The target is the ArsR family transcriptional regulator from Bacteria, and the binder is a nanobody, with residues in both chains numbered sequentially as shown.

Target sequence: MMDRSQVEKISKALADETRLMIFEAISGKAEMNCGEIVELRGITPATVSHHLKILQEAGLIECHRSGQFVYSSALRNTIKEYTRALSRMARGGKSSSSRRVSMRGH

Starting binder sequence: EVQLVESGGGLVQPGGSLRLSCVGSGRGLDFLNFGWYRQAPGQEPEFLARINPVSVANYADSVKGRFTISRDLAKSTVYLQMDYLKPEDTAVYYCNADNVFDGIDAWGQGTQVTVSS

The two are predicted to dock like this:
């Protein structure tokens, strides 16, 4: 179950227009190498590496090296758990079954 | 300078369970991806499970539903719970931790799991 600290880390990673665009681009493919990301945004390889590191450390993507290139792919389960945690926080931490204690049924 | 030590392997009967542990030491453990792999003699290494820095897990289809990866951040430990073990699960099991941007790719020494009558 994702806690507030983990939610904060993901929220901060998504709080950048360039990183959102990079995450969206990676999510639209099975995987992307860093050269493809450089071409997409016209930014330096050092800047791309900076953004990828932030996304990986927030668990939004996974990266591996193959030869001279770093390849990135999206981790869809992280976003799924993030949205679930946000929904739980918006309900005050109660589950659907808790809300139906007197009228059971969620 | 990340170091990993696996434990919990052993001999178990078919249908049995084992829990493997991977204790990490070093800096930056909270930012690493942790994974479990196995290798039987004469076979290629096989990915089993991975847990990312926000504790979200992914599994290989071959072990989904039988194996569960988890972590205890306070103890710097990653676990692999293995249920309904089969003779085909016999292998050396390895823990891995990585962060490609920091050049970290650490492996434990491995722990033997043998499933046999």
């Amino acid at each position: 179950m994702m806690d507030r600290s983990q939610v904060e880390k993901i929220s901060k990673a998504l709080a950048d227009e360039t990183r959102l665009m990079i995450f969206e681009a990676i999510s639209g493919k099975a995987e992307m190498n860093c050269g493809e990301i450089v071409e997409l945004r016209g930014i330096t390889p050092a800047t791309v590496s900076h953004h990828l590191k932030i996304l990986q450390e927030a668990g939004l993507i996974e990266c591996h090296r193959s030869g001279q290139f770093v390849y990135s792919s999206a981790l869809r389960n992280t976003i799924k758990e993030y949205t679930r945690a946000l929904s739980r926080m918006a309900r005050g931490g109660k589950s659907s079954s808790s809300r139906r204690v007197s009228m059971r049924g969620h | 300078e990340v170091q990993l030590v696996e434990s919990g392997g052993g001999l178990v009967q078919p249908g049995g369970s084992l829990r493997l542990s991977c204790v990490g030491s070093g800096r930056g453990l909270d930012f690493l991806n942790f994974g479990w792999y196995r290798q039987a003699p004469g076979q290629e290494p096989e990915f089993l499970a991975r847990i990312n820095p926000v504790s979200v897990a992914n599994y290989a289809d071959s072990v989904k539903g039988r194996f569960t990866i988890s972590r205890d951040l306070a103890k710097s430990t990653v676990y692999l719970q293995m249920d309904y073990l089969k003779p085909e699960d016999t292998a050396v099991y390895y823990c891995n931790a990585d962060n490609v941007f920091d050049g970290i790719d650490a492996w434990g020494q491995g722990t033997q799991v043998t499933v046999s009558s």

Nobody has made or tested any binder described here: the structures, contacts and effects on binding are all computed predictions.

The first mutant carries N58Y/D102N, one substitution in CDR2 and one in CDR3. It ranks about level with the starting design, which stays the best design so far. Asn58 hydrogen-bonds to the target's Asn77, whereas Tyr58 lies against Leu75. Asp102 forms a salt bridge with Lys53 but sits near the like-charged Glu57; Asn102 only grazes both. Losing an attraction and a repulsion together may partly explain the small net effect.

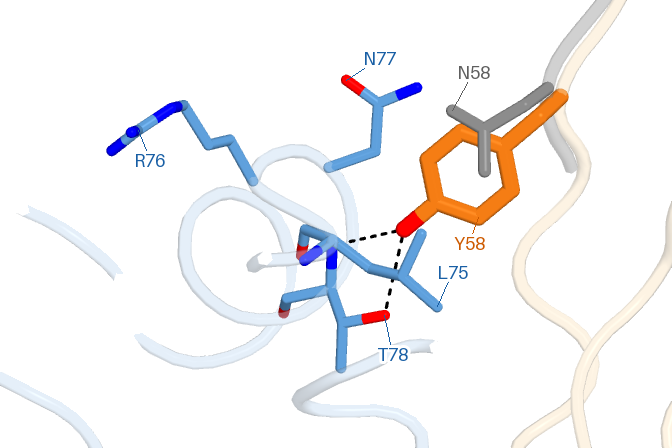
N58Y near target residues Leu75, Arg76, Asn77 and Thr78, with the old side chain in gray, the new one in orange and the target's residues in blue. Dashes in these pictures mark polar contacts in a single prediction; the text counts only contacts that most of the models share.

The next mutant, R50H/F101N, changes CDR2 and CDR3. It ranks far worse, so neither substitution is kept. In the best design so far, Arg50 pairs with the oppositely charged Glu62, and Phe101 lies among Leu52, Lys53, Gln56, Cys63 and Val70. The mutant's predicted pose is too uncertain to read new contacts from. A likely factor is that small, polar Asn101 cannot replace an aromatic ring in that largely nonpolar pocket, though His50 may also contribute.

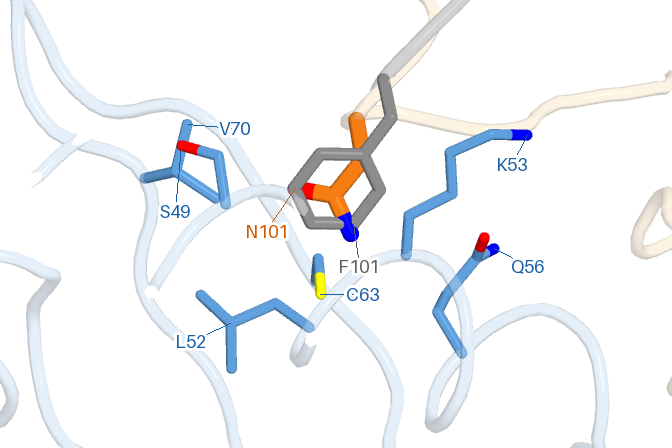
F101N near target residues Ser49, Leu52, Lys53, Gln56, Cys63 and Val70.

P53Y/V56A/A57V puts three substitutions into CDR2. This mutant ranks far worse and is dropped. Before the change, Pro53 rests against Glu57, Val56 touches Asn77, Thr78 and Glu81, and the backbone of Ala57 hydrogen-bonds to Asn77. None of these can be traced reliably in the mutant. Altered bulk at three neighboring positions may disturb the fit, but the result cannot be assigned to any one of them.

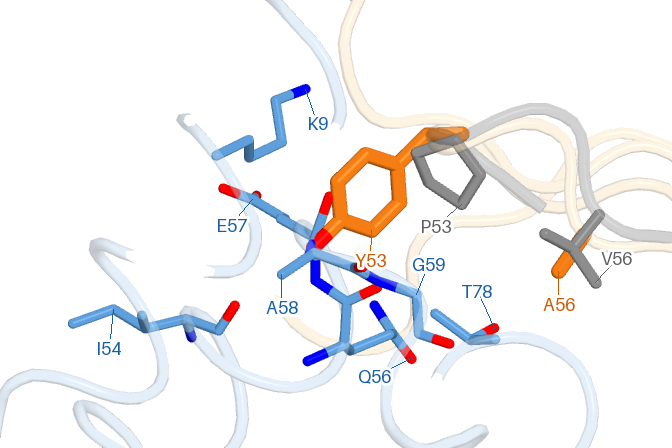
P53Y and V56A laid onto the earlier design's pose, near target residues including Gln56, Glu57, Ala58, Gly59 and Thr78.

D30I/P53G pairs a CDR1 substitution with one in CDR2. The mutant ranks worse, and the best design so far is unchanged. Asp30 only skims Lys9, while Pro53 lies against Glu57. The new pose is not predicted firmly enough to compare. Glycine has no side chain to fill proline's place, which may matter, but Ile30 also swaps a charge for a greasy side chain.

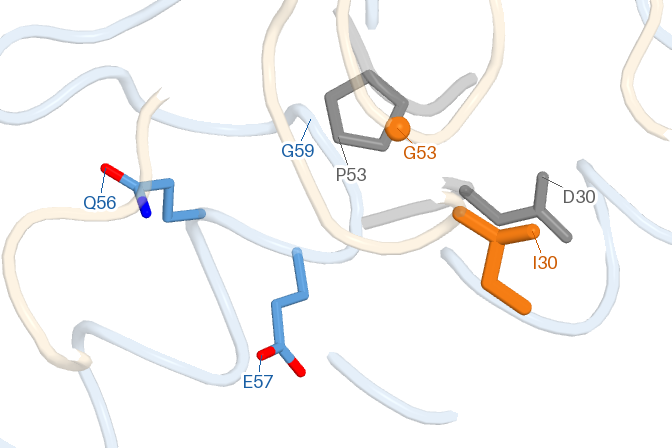
P53G and D30I near target residues Gln56, Glu57 and Gly59.

R50L/F101W returns to the CDR2 and CDR3 positions seen earlier. It ranks far better, and both substitutions carry forward. Leu50 gives up the salt bridge with Glu62 and merely brushes Glu62 and Leu75. Trp101 keeps Phe101's contacts with Leu52, Lys53, Cys63 and Val70, and adds Cys34 and Ser49. The larger aromatic surface plausibly outweighs the lost charge pair, although the two changes are not separated.

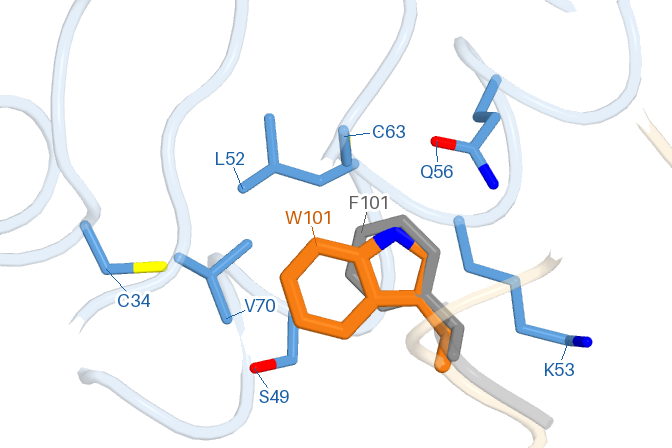
F101W near target residues Cys34, Ser49, Leu52, Lys53, Gln56, Cys63 and Val70.

V54A/N99E, in CDR2 and CDR3, comes next. This mutant ranks far worse and goes no further. Val54 touches Gln6, Lys9, Ile10 and Ala58, and its backbone hydrogen-bonds to Gln6; Asn99 hydrogen-bonds to Gln56 and Glu57. The mutant's contacts are not predicted with confidence. Ala54 offers less nonpolar surface, and Glu99 brings a negative charge toward Glu57, so either could hurt.

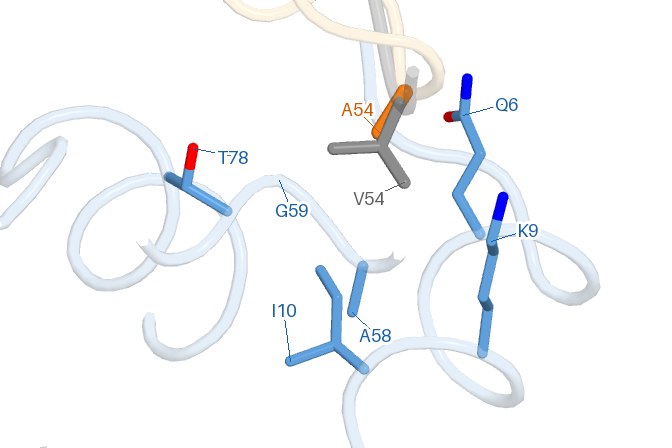
V54A laid onto the earlier design's pose, near target residues Gln6, Lys9, Ile10, Ala58, Gly59 and Thr78.

D30Y/S55T/W101M touches all three CDRs. It ranks far worse, leaving the best design so far in place. Asp30 has no steady contact with the target and Ser55 only grazes Gln6, but Trp101 fills the pocket around Leu52, Cys63 and Val70. The predicted pose becomes unreliable. Methionine is nonpolar but lacks tryptophan's broad aromatic surface, a plausible though unisolated cause.

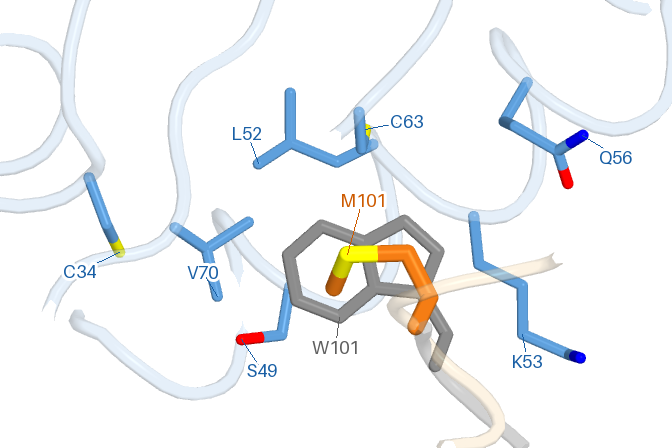
W101M near target residues Cys34, Ser49, Leu52, Lys53, Gln56, Cys63 and Val70.

F31S/V100T places a small hydroxyl side chain in CDR1 and another in CDR3. The mutant ranks worse and is set aside. Ser31 still touches Glu57, as Phe31 did. Thr100 keeps Val100's contacts with Cys63 and Val70, and its side chain even gains a hydrogen bond to the backbone of Cys63. These contacts do not explain the drop.

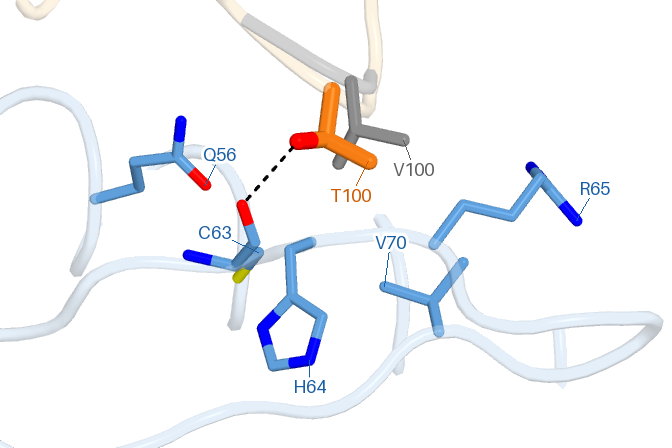
V100T near target residues Gln56, Cys63, His64, Arg65 and Val70.

N33S/S55L/D98N again spans the three CDRs. This mutant ranks better, and all three substitutions are kept. Asn33 and Asp98 make only marginal contacts beforehand. Ser33 now hydrogen-bonds to Glu62, and the side chain of Asn98 bonds to both Glu62 and the backbone of Cys63. Leu50 settles against Glu62 and Leu75, and Trp101 gains a hydrogen bond to Gln56. Leu55, like Ser55, hardly meets Gln6. Replacing a negative charge near Glu62 with a neutral amide probably helps, but the three effects remain bundled.

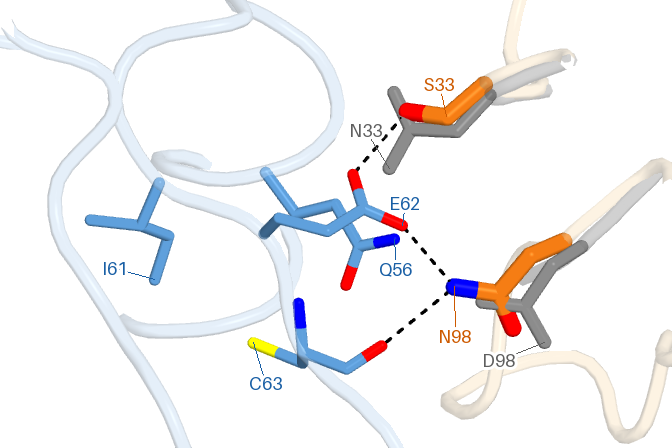
D98N and N33S near target residues Gln56, Ile61, Glu62 and Cys63.

F31D/N99M changes CDR1 and CDR3. It ranks higher, and both substitutions join the best design so far. Phe31's contact with Glu57 gives way to a salt bridge between Asp31 and Lys9, even though Glu57, which is also negative, is close by. Asn99's hydrogen bond to Glu57 is replaced by Met99 lying against Gln56 and Glu57. The new charge pair is a plausible benefit; how much Met99 adds is unknown.

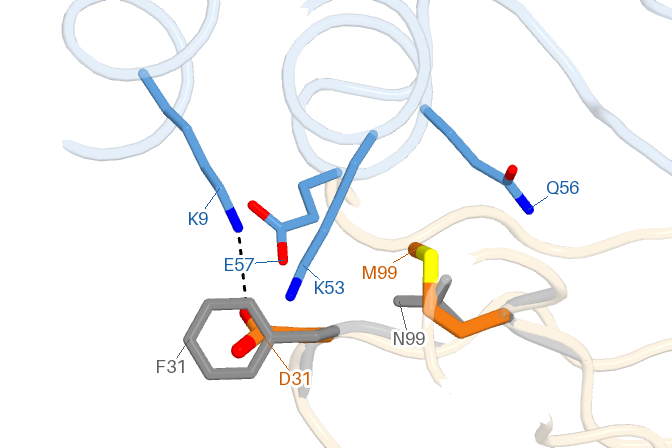
N99M and F31D near target residues Lys9, Lys53, Gln56 and Glu57.

P53A/V54I makes two modest changes in CDR2. The mutant nevertheless ranks far worse, and neither is kept. Ala53 still touches Glu57. Ile54 retains the backbone hydrogen bond to Gln6 and the contacts with Ile10 and Ala58, reaching Lys9 but no longer lying against Gln6. Elsewhere, Asp31 loses its salt bridge with Lys9, Val56 its contact with Thr78, and Asn58 its hydrogen bond to Asn77. Slight changes in side-chain shape may unsettle this loop's fit.

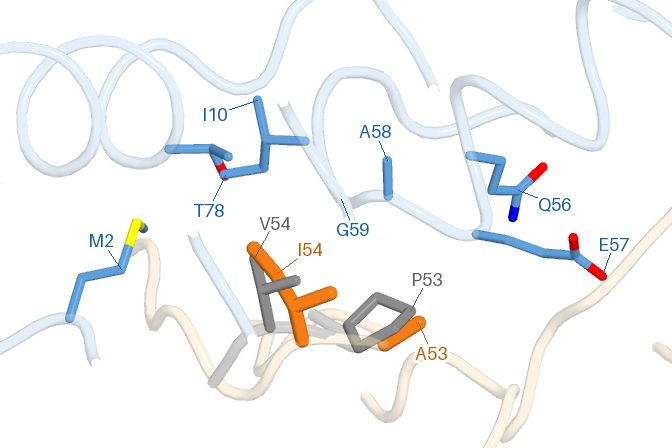
V54I and P53A near target residues including Ile10, Gln56, Glu57, Ala58 and Thr78.

N52D/D102S pairs CDR2 with CDR3. It ranks far worse and is discarded. Asn52 lies against Gly59 and Leu75, and its side chain hydrogen-bonds to Thr78 and the backbone of Gly59; Asp102 holds a salt bridge with Lys53. The mutant's pose is not settled enough to show what replaces them. Ser102 cannot form that salt bridge, and Asp52 adds a charge where a neutral amide had fitted, so both are suspects.

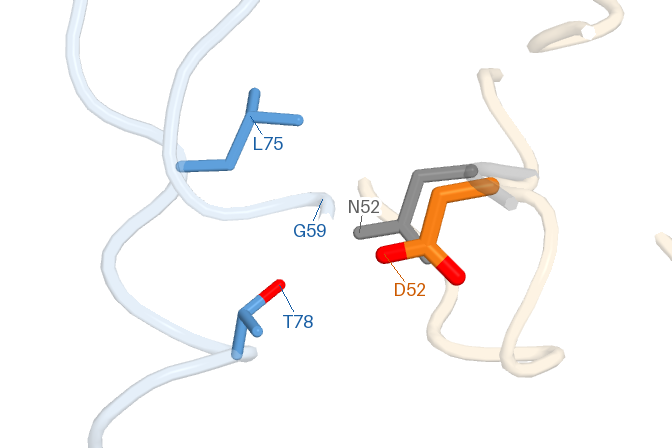
N52D laid onto the earlier design's pose, near target residues Gly59, Leu75 and Thr78.

N98R/M99N alters neighboring CDR3 positions. This mutant ranks worse, and the best design so far stands. Arg98 loses the hydrogen bonds that Asn98 makes to Glu62 and the backbone of Cys63, and only skirts the nearby residues. Asn99 regains hydrogen bonds to Gln56 and Glu57 in place of Met99's contacts. Asp31 also comes to rest on Glu57. A positive charge near Glu62 might seem helpful, but it apparently does not make up for the lost bonds.

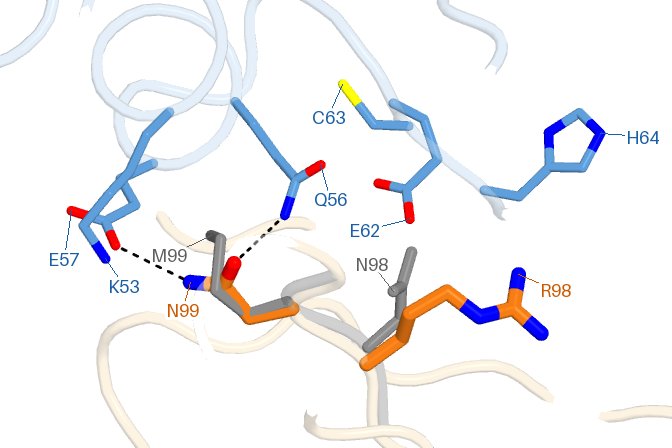
N98R and M99N near target residues Lys53, Gln56, Glu57, Glu62, Cys63 and His64.

D31G/S33A/N52S trims two CDR1 side chains and one in CDR2. It ranks lower and is not carried forward. Gly31 loses the salt bridge with Lys9, Ala33 loses the hydrogen bond to Glu62, and Ser52 only grazes Gly59, Leu75 and Thr78, where Asn52 had bonded. The shared loss of polar partners is a reasonable explanation, without showing which loss matters most.

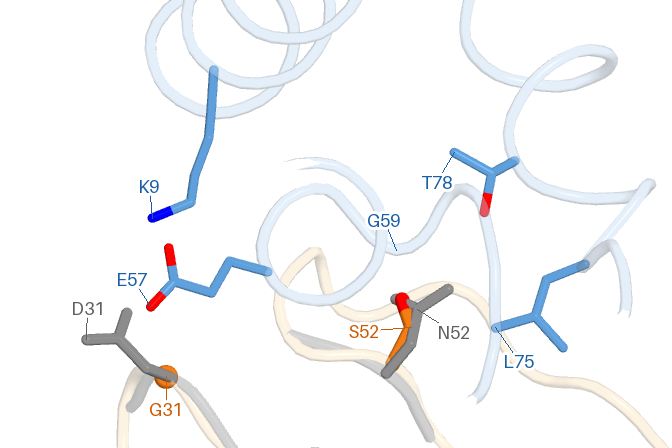
N52S and D31G near target residues Lys9, Glu57, Gly59, Leu75 and Thr78.

L50R/M99H/W101F restores two starting residues and adds a histidine in CDR3. The mutant ranks far worse, so all three are rejected. Arg50 recovers its salt bridge with Glu62, and His99 hydrogen-bonds to Gln56 and Glu57. Yet Phe101 loses contact with Cys34 and Ser49, while Ser33's bond to Glu62 and the Ala57 backbone's bond to Asn77 disappear. Phenylalanine's smaller aromatic surface may contribute, and the regained charge pair does not rescue the ranking.

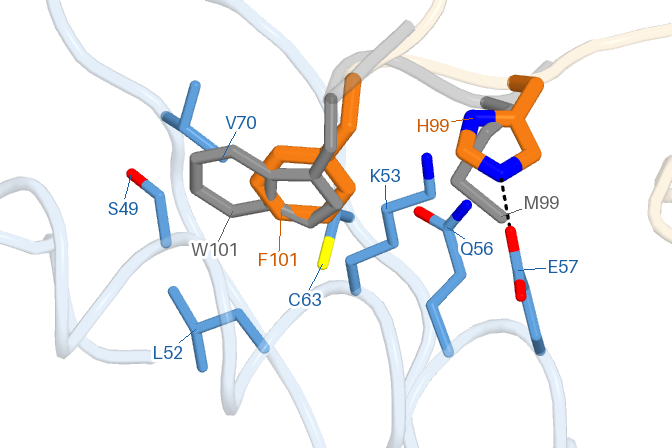
W101F and M99H near target residues Ser49, Leu52, Lys53, Gln56, Glu57, Cys63 and Val70.

V54Y/V56S replaces two CDR2 valines. It ranks far worse, and the best design so far remains. Tyr54 keeps the backbone bond to Gln6 but loses contact with Ile10; Ser56 trades contacts with Asn77 and Thr78 for a hydrogen bond to Glu81. Asn58 and Asn98 gain hydrogen bonds, while Asp31 loses its salt bridge and Ser33 its bond to Glu62. Replacing compact nonpolar side chains with a bulky one and a polar one probably suits this surface poorly.

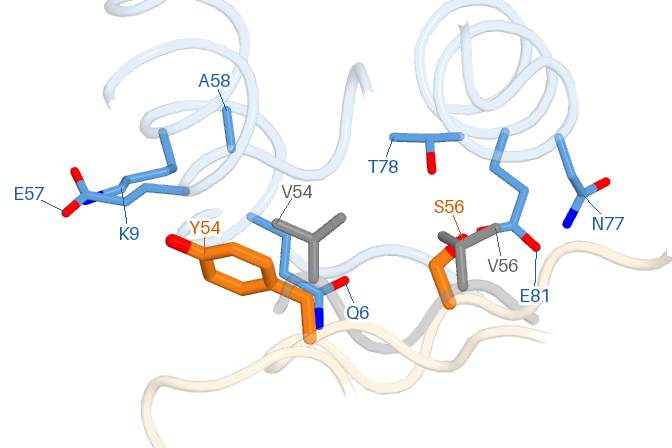
V54Y and V56S near target residues including Gln6, Lys9, Ala58, Asn77, Thr78 and Glu81.

The overall best is therefore the design carrying F31D/N33S/R50L/S55L/D98N/N99M/F101W, which ranks far better than the starting design and has a confidently predicted interface.

Final binder sequence: EVQLVESGGGLVQPGGSLRLSCVGSGRGLDDLSFGWYRQAPGQEPEFLALINPVLVANYADSVKGRFTISRDLAKSTVYLQMDYLKPEDTAVYYCNANMVWDGIDAWGQGTQVTVSS

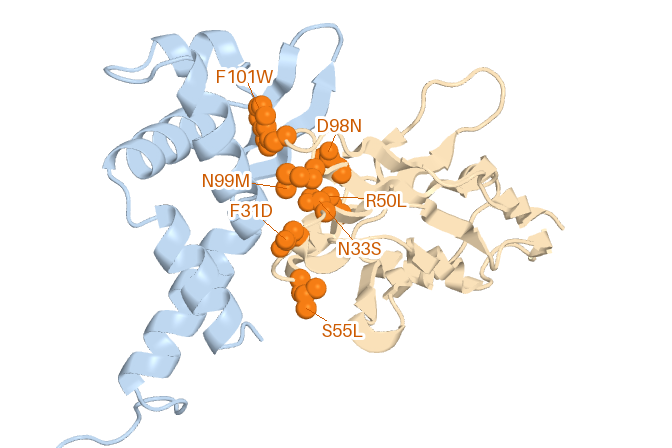
The whole final complex, with the target in pale blue, the binder in pale orange and the side chains that differ from the start as orange spheres.

What does this target want from a binder? The predictions favor a broad aromatic side chain at position 101, in the pocket formed by Cys34, Ser49, Leu52, Lys53, Cys63 and Val70. Tryptophan appears in every leading design since it entered, and the mutants with Asn, Met or Phe there all rank far worse, though always alongside other changes. Leu50 goes with Trp101: the pair outranks Arg50 with Phe101, even though arginine can reach Glu62.

Around Glu62, small neutral side chains that hydrogen-bond look best, namely Ser33 and Asn98. At position 31, aspartate can pair with Lys9, while Met99 offers a nonpolar contact to Gln56 and Glu57; these two arrived together, so their shares are unknown.

In CDR2, the predictions favor keeping Asn52 for its hydrogen bonds, Pro53 beside Glu57, and compact, nonpolar Val54 and Val56. Every mutant that alters any of these ranks lower, but none tests one alone. Position 58 looks more tolerant, since tyrosine there, combined with Asn102, leaves the ranking about level. Asp102 can pair with Lys53, but its own value is unresolved.

The things to avoid are shrinking the aromatic group at 101, reshaping the 52–56 stretch, and trusting a single new salt bridge or hydrogen bond to make up for a poorer fit elsewhere.